Researcher: The target is large ribosomal subunit protein eL18 from Methanosarcina acetivorans: MGKKSLVKLTRKTNPRIVSLILTLKERANGDSAPIWKDIAKRLEAPSRNYAAVNISKINRHTAEDDVLLIPGKVLGAGLLDHPVTIAALTFSDSAFEKITEAGGKCLSLEEIMEANPKGSGIRIFR

The starting design is an antibody Fv: VH: EVQLVQSGAEVKKPGSSVKVSCKASGGTFSRSRISWVRQAPGQGLEWMGGILLIIGDTNYAQKFQGRVTITADESTSTAYMELSSLRSEDTAVYYCARRVRIDDRIELSWGQGTLVTVSS VL: NFMLTQPHSVSESPGKTVTISCTRSSGKISKYDLYWYQQRPGSAPTTVIYRASNLHSGVPDRFSGSIDSSSNSASLTISGLKTEDEADYYCQSFDGKVQTSVFGGGTKLTVL

Structure prediction before any mutation:
Amino acid sequence: MGKKSLVKLTRKTNPRIVSLILTLKERANGDSAPIWKDIAKRLEAPSRNYAAVNISKINRHTAEDDVLLIPGKVLGAGLLDHPVTIAALTFSDSAFEKITEAGGKCLSLEEIMEANPKGSGIRIFR
Amino acid sequence: EVQLVQSGAEVKKPGSSVKVSCKASGGTFSRSRISWVRQAPGQGLEWMGGILLIIGDTNYAQKFQGRVTITADESTSTAYMELSSLRSEDTAVYYCARRVRIDDRIELSWGQGTLVTVSS
Amino acid sequence: NFMLTQPHSVSESPGKTVTISCTRSSGKISKYDLYWYQQRPGSAPTTVIYRASNLHSGVPDRFSGSIDSSSNSASLTISGLKTEDEADYYCQSFDGKVQTSVFGGGTKLTVL
Repeated sequence: MGKKSLVKLTRKTNPRIVSLILTLKERANGDSAPIWKDIAKRLEAPSRNYAAVNISKINRHTAEDDVLLIPGKVLGAGLLDHPVTIAALTFSDSAFEKITEAGGKCLSLEEIMEANPKGSGIRIFR
Repeated sequence: EVQLVQSGAEVKKPGSSVKVSCKASGGTFSRSRISWVRQAPGQGLEWMGGILLIIGDTNYAQKFQGRVTITADESTSTAYMELSSLRSEDTAVYYCARRVRIDDRIELSWGQGTLVTVSS
Repeated sequence: NFMLTQPHSVSESPGKTVTISCTRSSGKISKYDLYWYQQRPGSAPTTVIYRASNLHSGVPDRFSGSIDSSSNSASLTISGLKTEDEADYYCQSFDGKVQTSVFGGGTKLTVL
């Protein structure tokens, strides 16, 4: 982890985000998985710049069993008509319900790192 | 061309276990969902469970929870279904099925089936 | 838990149109993924329809799928019926609450 990243990390006030960024960087090095470094860099940015993605956008750009990583929040607007696995920082209650009703699954970023340490086959979605 | 080749027929005694293999050729194995479906003689299709390989997530039908284990070996592109505590009513043809997205389409292919006969 | 109910059998003459229904007992059928499969005698199933209405590769366009929300059912429609269409047909849907899948009981199509 470079010196500029350490400075950005010390500016974060949310301990979950700090812990998550450190875990992502550790996993990226340990498993030679650059996806986690990319996500860590995105989370070092101000929280107002995090992704906010509606169900409708997910529905238009995915197919059954796609696995997405959203570095931000999933919002509940629209319909979802097929199963998608989504890892995100947060889900609105409506988004959580729509994803699970369509047969998909909601994961934390920590959970998807544990499930797929190399990050292969995961699509980053913004 | 995606092909699923399953292991050969087996005859088992009640109380034993069976492990059926399903080898995939063509396409990307690691991005697939592998499902296991059985069909007793003269009966319909019955979903047993599946695994989404991208995250290693398994789901099982309630009827088989505790008796079925679905695993995969990515190095050999092979999925496995193990069913324990076999009974005569487990006599069936066991199918694997592979679902994967290719571009904007879903491909869902079926193996040839494996007959498992459970008899004393 | 839910069930998918299909008629046990349907029959129709070559060149005609047949519709096979699949009714979901609980939960809105339109909210869940839905597939149709064909199984000819002595053969493994093959996939006909994914996501309720999309044709699987290689399936003739005389096959179609639809949803009727008012009856909470899906339909597989086969027009221009051919003798090779004689098979068992199964629908499959998902139970989001327990993350499991369910097949319908199957429909034997006879082409007379």

How does it sit?

Modeller: All structures and binding outcomes here come from computation, not measurement. Numbering is sequential along each chain; binder residues are marked heavy or light, and the rest are the target's.

The antibody surrounds an acidic loop, with salt bridges from light R51 to E64, heavy R33 and heavy R99 to D65, and heavy R101 to D66. Light D33 also lies against E64. Heavy I54 and heavy I55 cover V67, T85 and A115, while heavy D57 pairs with K105.

Researcher: What do heavy R101W, heavy I106R and light R51T do?

Modeller: This mutant comes out behind in the prediction. Heavy R106 gains a salt bridge to D65, but the replaced arginines give up theirs to D66 and E64, and the tryptophan only grazes A63. That may be a poor trade. The parent sequence stays.

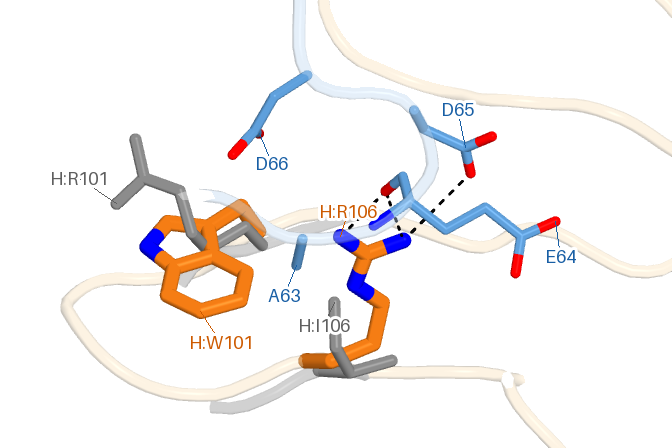
Heavy I106R and heavy R101W near A63 to D66, with old side chains gray, new ones orange and target residues blue. In every panel, a dashed line is a polar contact in that particular model; some don't hold up in repeat predictions, and the text doesn't count them.

Researcher: And light Q99R?

Modeller: The predicted effect is slightly positive, so it enters the parent sequence. The hydrogen bond moves from the backbone of G104 to that of G103, and the arginine rests against G103 and K105. The added packing may just outweigh repulsion from K105.

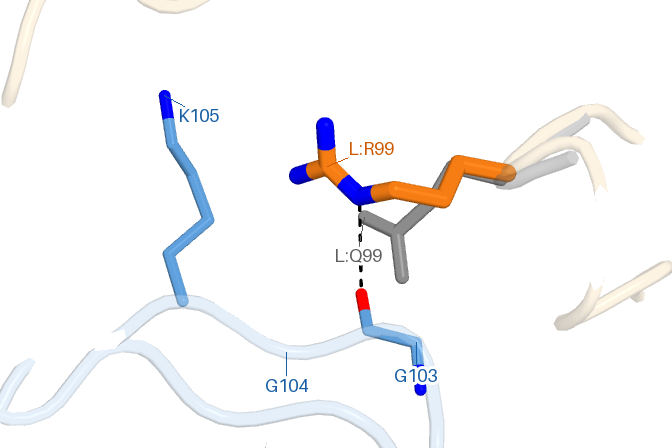
Light Q99R beside G103, G104 and K105.

Researcher: What about heavy I55W, heavy R99H and heavy R101F?

Modeller: Predicted binding is far weaker, and no reliable pose emerges. The arginines pair with E64, D65 and D66 in the parent sequence, so removing both charges plausibly hurts. Tryptophan may also crowd the isoleucine's site.

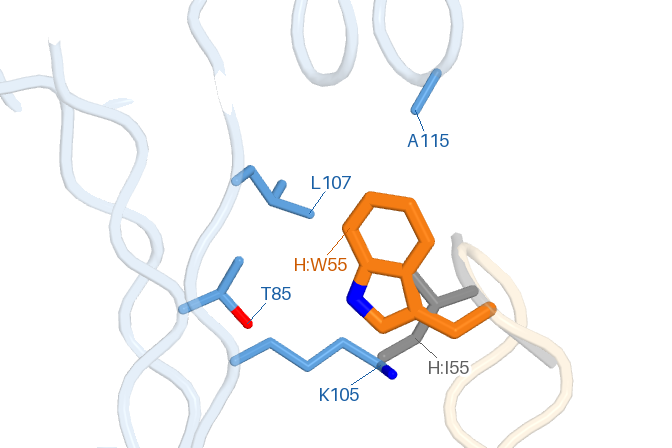
Heavy I55W with T85, K105, L107 and A115.

Researcher: Heavy I55D, heavy R101E and light D33R?

Modeller: The calculation strongly disfavors them and cannot place the antibody with confidence. Putting aspartate against the largely nonpolar V67, T85 and A115 could be costly, but its share cannot be separated from the two charge reversals.

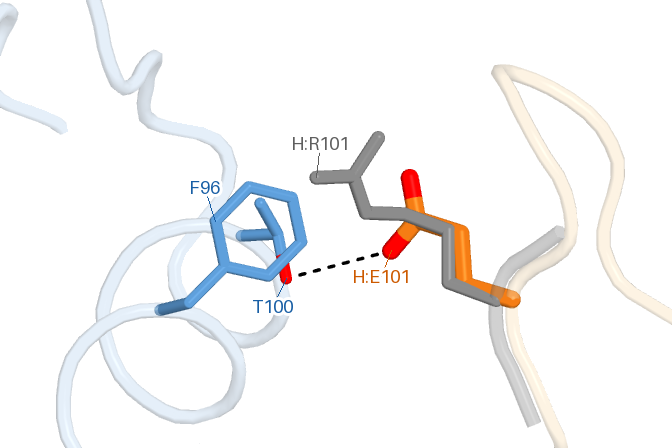
Heavy R101E with target F96 and T100.

Researcher: How do heavy I54V, heavy R99K and light K28R fare?

Modeller: The modelled interaction gets stronger, and all three are carried forward. Valine preserves the packing on V67 and G121 and the backbone hydrogen bond to N116. Lysine keeps the D65 salt bridge but loses E64, and light R28 makes no lasting contact. Light D33 gains a backbone hydrogen bond to E64, yet the contacts don't clearly explain the improvement.

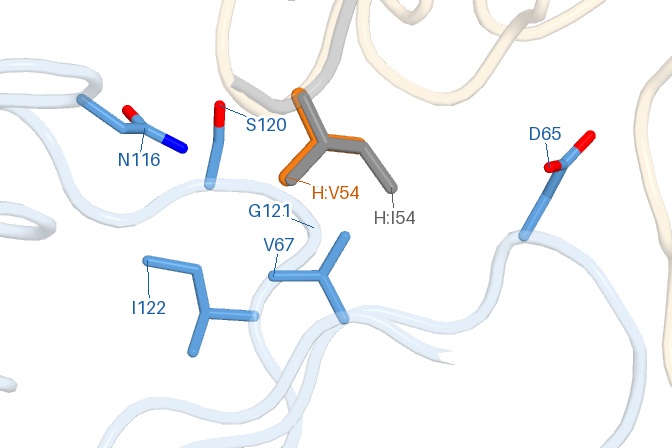
Heavy I54V near V67, N116 and G121.

Researcher: Heavy R31Y, heavy R101H and light K31Y?

Modeller: Their predicted effect is negative. Heavy Y31 touches S120 as well as G121, and light Y31 stays against D81. Histidine loses the D66 salt bridge. Shedding three positive charges around an acidic site may be the cost.

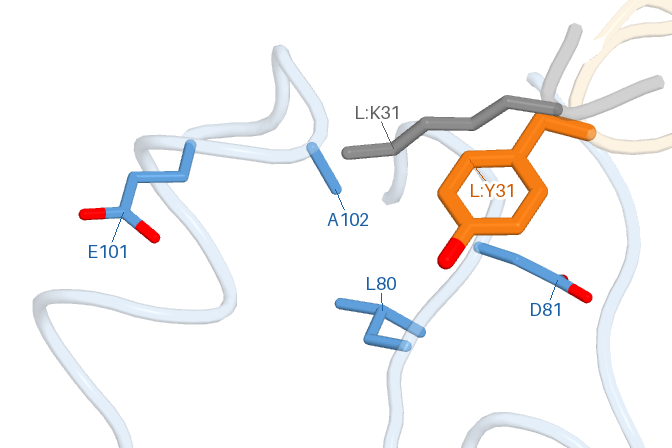
Light K31Y near L80, D81, E101 and A102.

Researcher: What happens with heavy L52K, heavy D57Y and light G96T?

Modeller: The mutant falls far behind in the prediction, with no dependable pose. It replaces the leucine resting on D65 and the aspartate paired with K105. Losing that charge pair is a possible cause, though nothing isolates it.

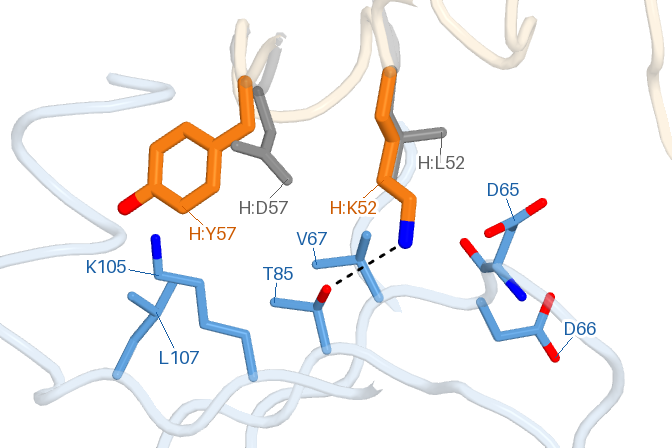
Heavy L52K and heavy D57Y with D65, V67, T85 and K105.

Researcher: And light G96K alone?

Modeller: Predicted binding is essentially unchanged, so it isn't adopted. Glycine only brushes A102 and G103, whereas lysine settles against A102. Contacts elsewhere are both gained and lost, perhaps cancelling out.

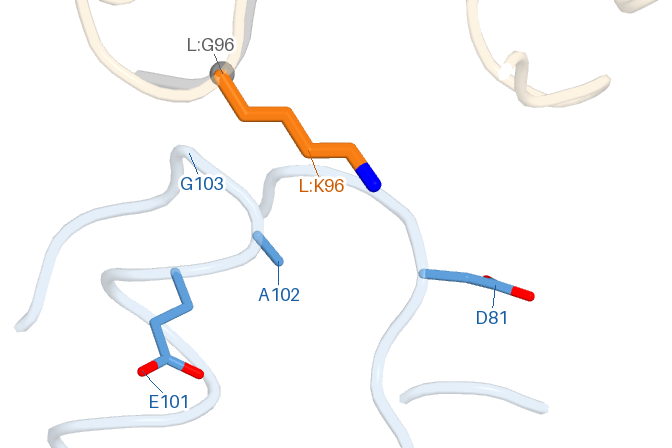
Light G96K near E101, A102 and G103.

Researcher: What if light G96K comes with heavy R31K and light D33L?

Modeller: That comes out ahead in the prediction and becomes the parent sequence. Light L33 packs against E64 and P83, removing a negative charge beside E64, and light Y35 gains a hydrogen bond to that glutamate. Heavy K31 keeps the G121 contact, and light K96 meets A102. Relieved repulsion is a reasonable explanation, but the credit belongs to the group.

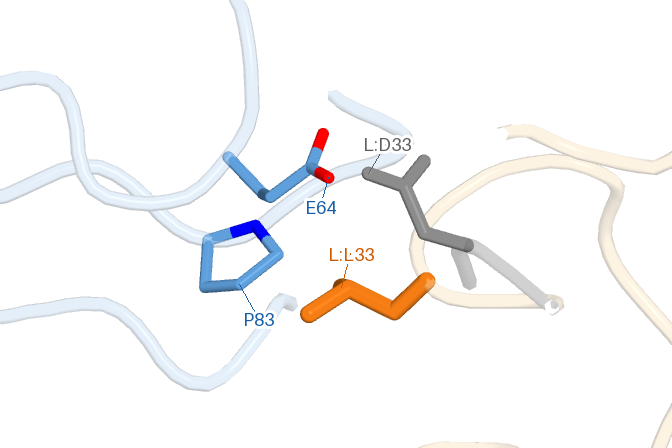
Light D33L beside E64 and P83.

Researcher: Light S101W?

Modeller: The prediction hardly moves, and serine stays. It has no stable target contact, and even tryptophan only skims E64, so the bulk seems to add little.

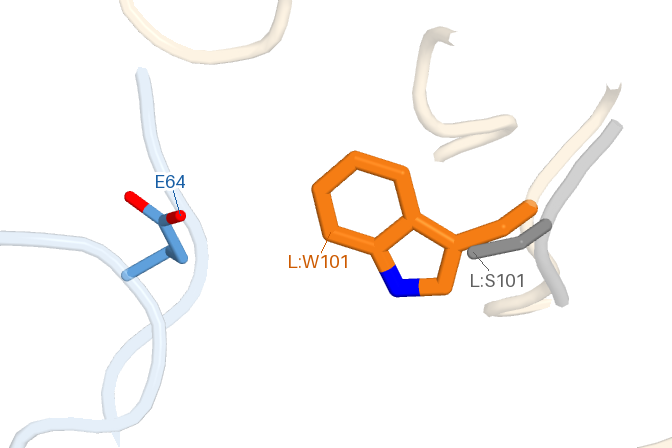
Light S101W near E64.

Researcher: How about heavy D57E, light Y32N and light R99S?

Modeller: The modelled interaction gets weaker. Glutamate keeps the K105 salt bridge without the packing. Asparagine exchanges the ring's contacts with D81 and H82 for a hydrogen bond to D81, and serine loses most of arginine's hold on G103 and K105. Thinner packing probably contributes.

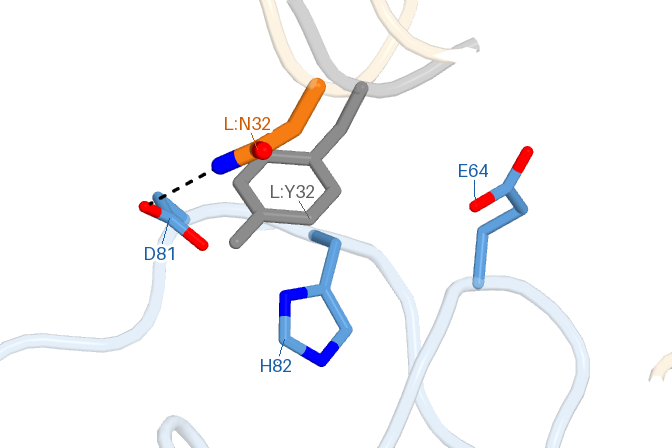
Light Y32N with E64, D81 and H82.

Researcher: What does the reversion light K96G do?

Modeller: It is disfavored by the calculation. Packing on A102 gives way to glancing contacts along target T100 to G103, and light Y32 loses D81 and H82. So a lysine that is neutral in the earlier background helps in this one, suggesting its value depends on the accompanying substitutions.

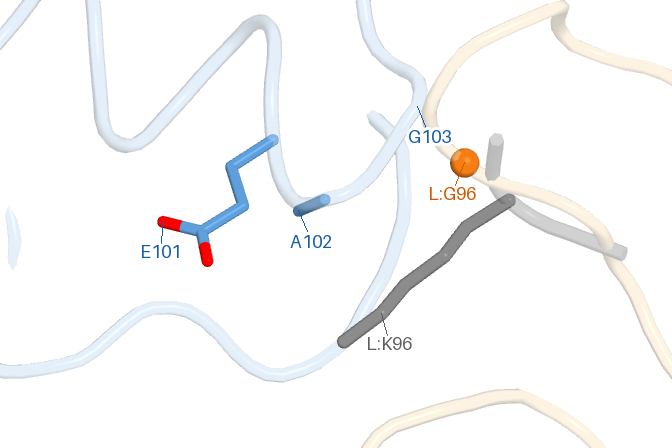
Light K96G beside E101, A102 and G103.

Researcher: Heavy V54G, light L33K and light K96H?

Modeller: The predicted effect is strongly negative. Glycine retains the backbone bond to N116 but loses V67 and G121. Light K33 leaves E64 and P83 for D81 and H82, while histidine still meets A102. Losing two hydrophobic contacts at once is a likely reason.

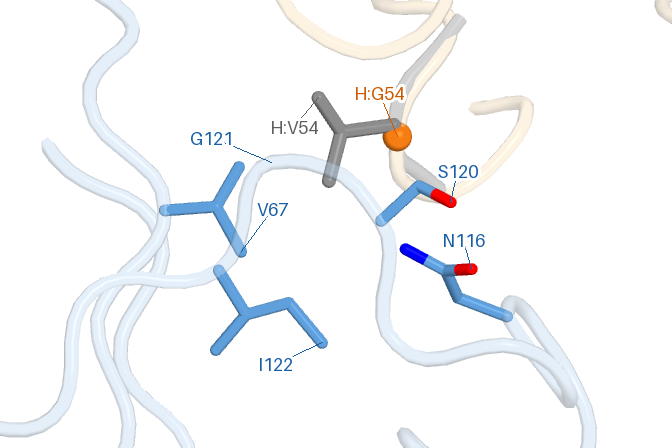
Heavy V54G near V67, N116 and G121.

Researcher: And heavy S30I, heavy R101E and light Y32E?

Modeller: They come out about level in the prediction and aren't kept. Isoleucine gains packing on S120, but heavy E101 replaces the D66 salt bridge with like charges, and light E32 sits near acidic D81. The contacts don't explain this tolerance, which cautions against blaming earlier losses on heavy position 101 alone.

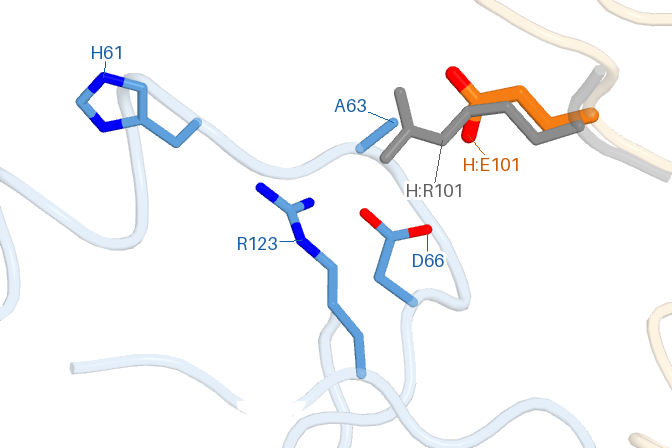
Heavy R101E with H61, A63, D66 and R123.

Researcher: Heavy T28S, light K96P and light T100V?

Modeller: Modelled binding is much the same, so the parent sequence stands. Proline touches A102 as lisine does, and the other two positions remain off the target. Packing may matter more than charge at light position 96.

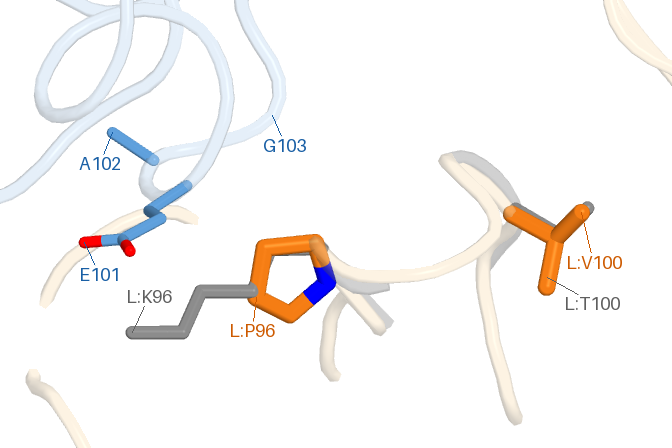
Light K96P and light T100V with E101, A102 and G103.

Researcher: What about heavy L52R?

Modeller: Predicted binding is weaker. Arginine keeps leucine's D65 contact and adds hydrogen bonds to the D65 backbone and T85. However, it brings positive charge near K105, and heavy I55 loses T85, which may outweigh those bonds.

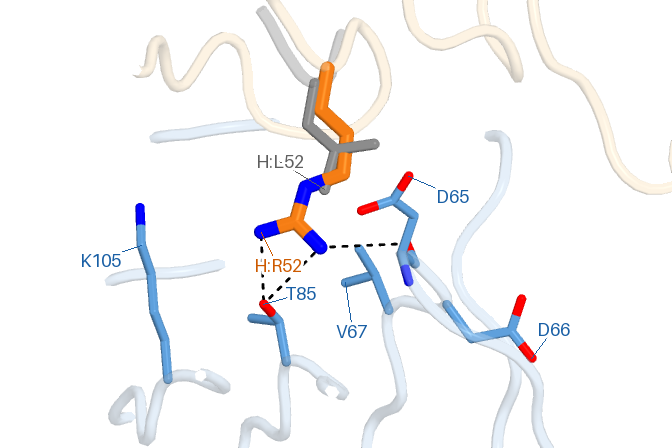
Heavy L52R near D65, V67, T85 and K105.

Researcher: Heavy S30L, heavy V54S and heavy I55T?

Modeller: The calculation disfavors this mutant. Leucine gains packing on S120, but serine loses V67 and G121, and threonine shifts from T85 and A115 to V67. Smaller polar side chains seem to cover this patch poorly.

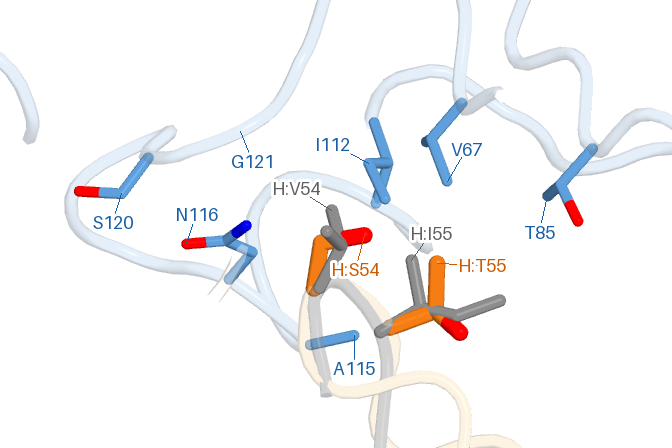
Heavy V54S and heavy I55T with V67, T85, A115 and G121.

Researcher: And heavy D57K, light Y32H and light L33K?

Modeller: The modelled interaction gets much weaker. Heavy K57 forfeits the K105 salt bridge, and light K33 abandons E64 and P83 for the D81 backbone. Histidine's hydrogen bond to D81 apparently cannot compensate.

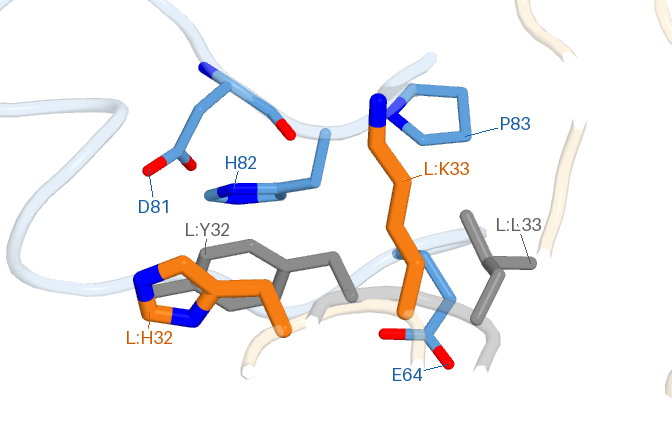
Light Y32H and light L33K near E64, D81, H82 and P83.

Researcher: Which design is best overall?

Modeller: The one carrying heavy R31K, I54V and R99K with light K28R, D33L, G96K and Q99R. It comes out far ahead of the start in the prediction, with a confidently modelled interface: VH: EVQLVQSGAEVKKPGSSVKVSCKASGGTFSKSRISWVRQAPGQGLEWMGGILLVIGDTNYAQKFQGRVTITADESTSTAYMELSSLRSEDTAVYYCARKVRIDDRIELSWGQGTLVTVSS VL: NFMLTQPHSVSESPGKTVTISCTRSSGRISKYLLYWYQQRPGSAPTTVIYRASNLHSGVPDRFSGSIDSSSNSASLTISGLKTEDEADYYCQSFDKKVRTSVFGGGTKLTVL

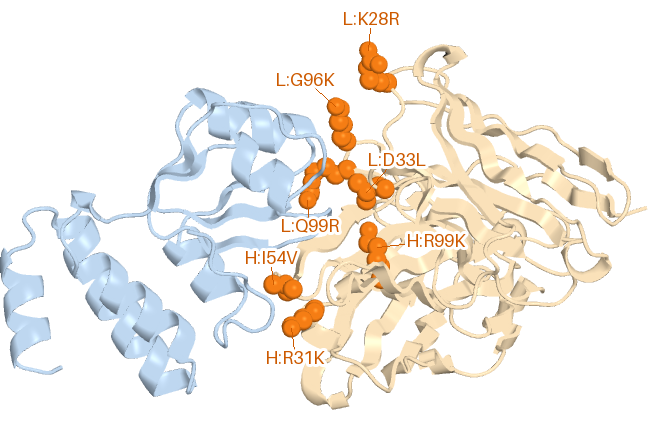
The whole final complex, with the target pale blue, the binder pale orange and side chains changed from the start as orange spheres.

Researcher: So what does this target want from a binder?

Modeller: The predictions favor positive charge around the acidic loop, with heavy R33 and heavy K99 at D65, and an acid at heavy 57 facing K105. They favor aliphatic side chains at heavy 52, 54 and 55, and leucine at light 33 against E64 and P83. Light Y32 covers D81 and H82, light 96 benefits from reaching A102, and arginine at light 99 helps slightly. The salt bridges from heavy R101 and light R51 look more dispensable.

The things to avoid are positive charge at heavy 52 or 57, basic residues at light 33, and glycine or polar side chains on the V67 patch. Most of those warnings come from combined substitutions, so each individual position's role remains an inference.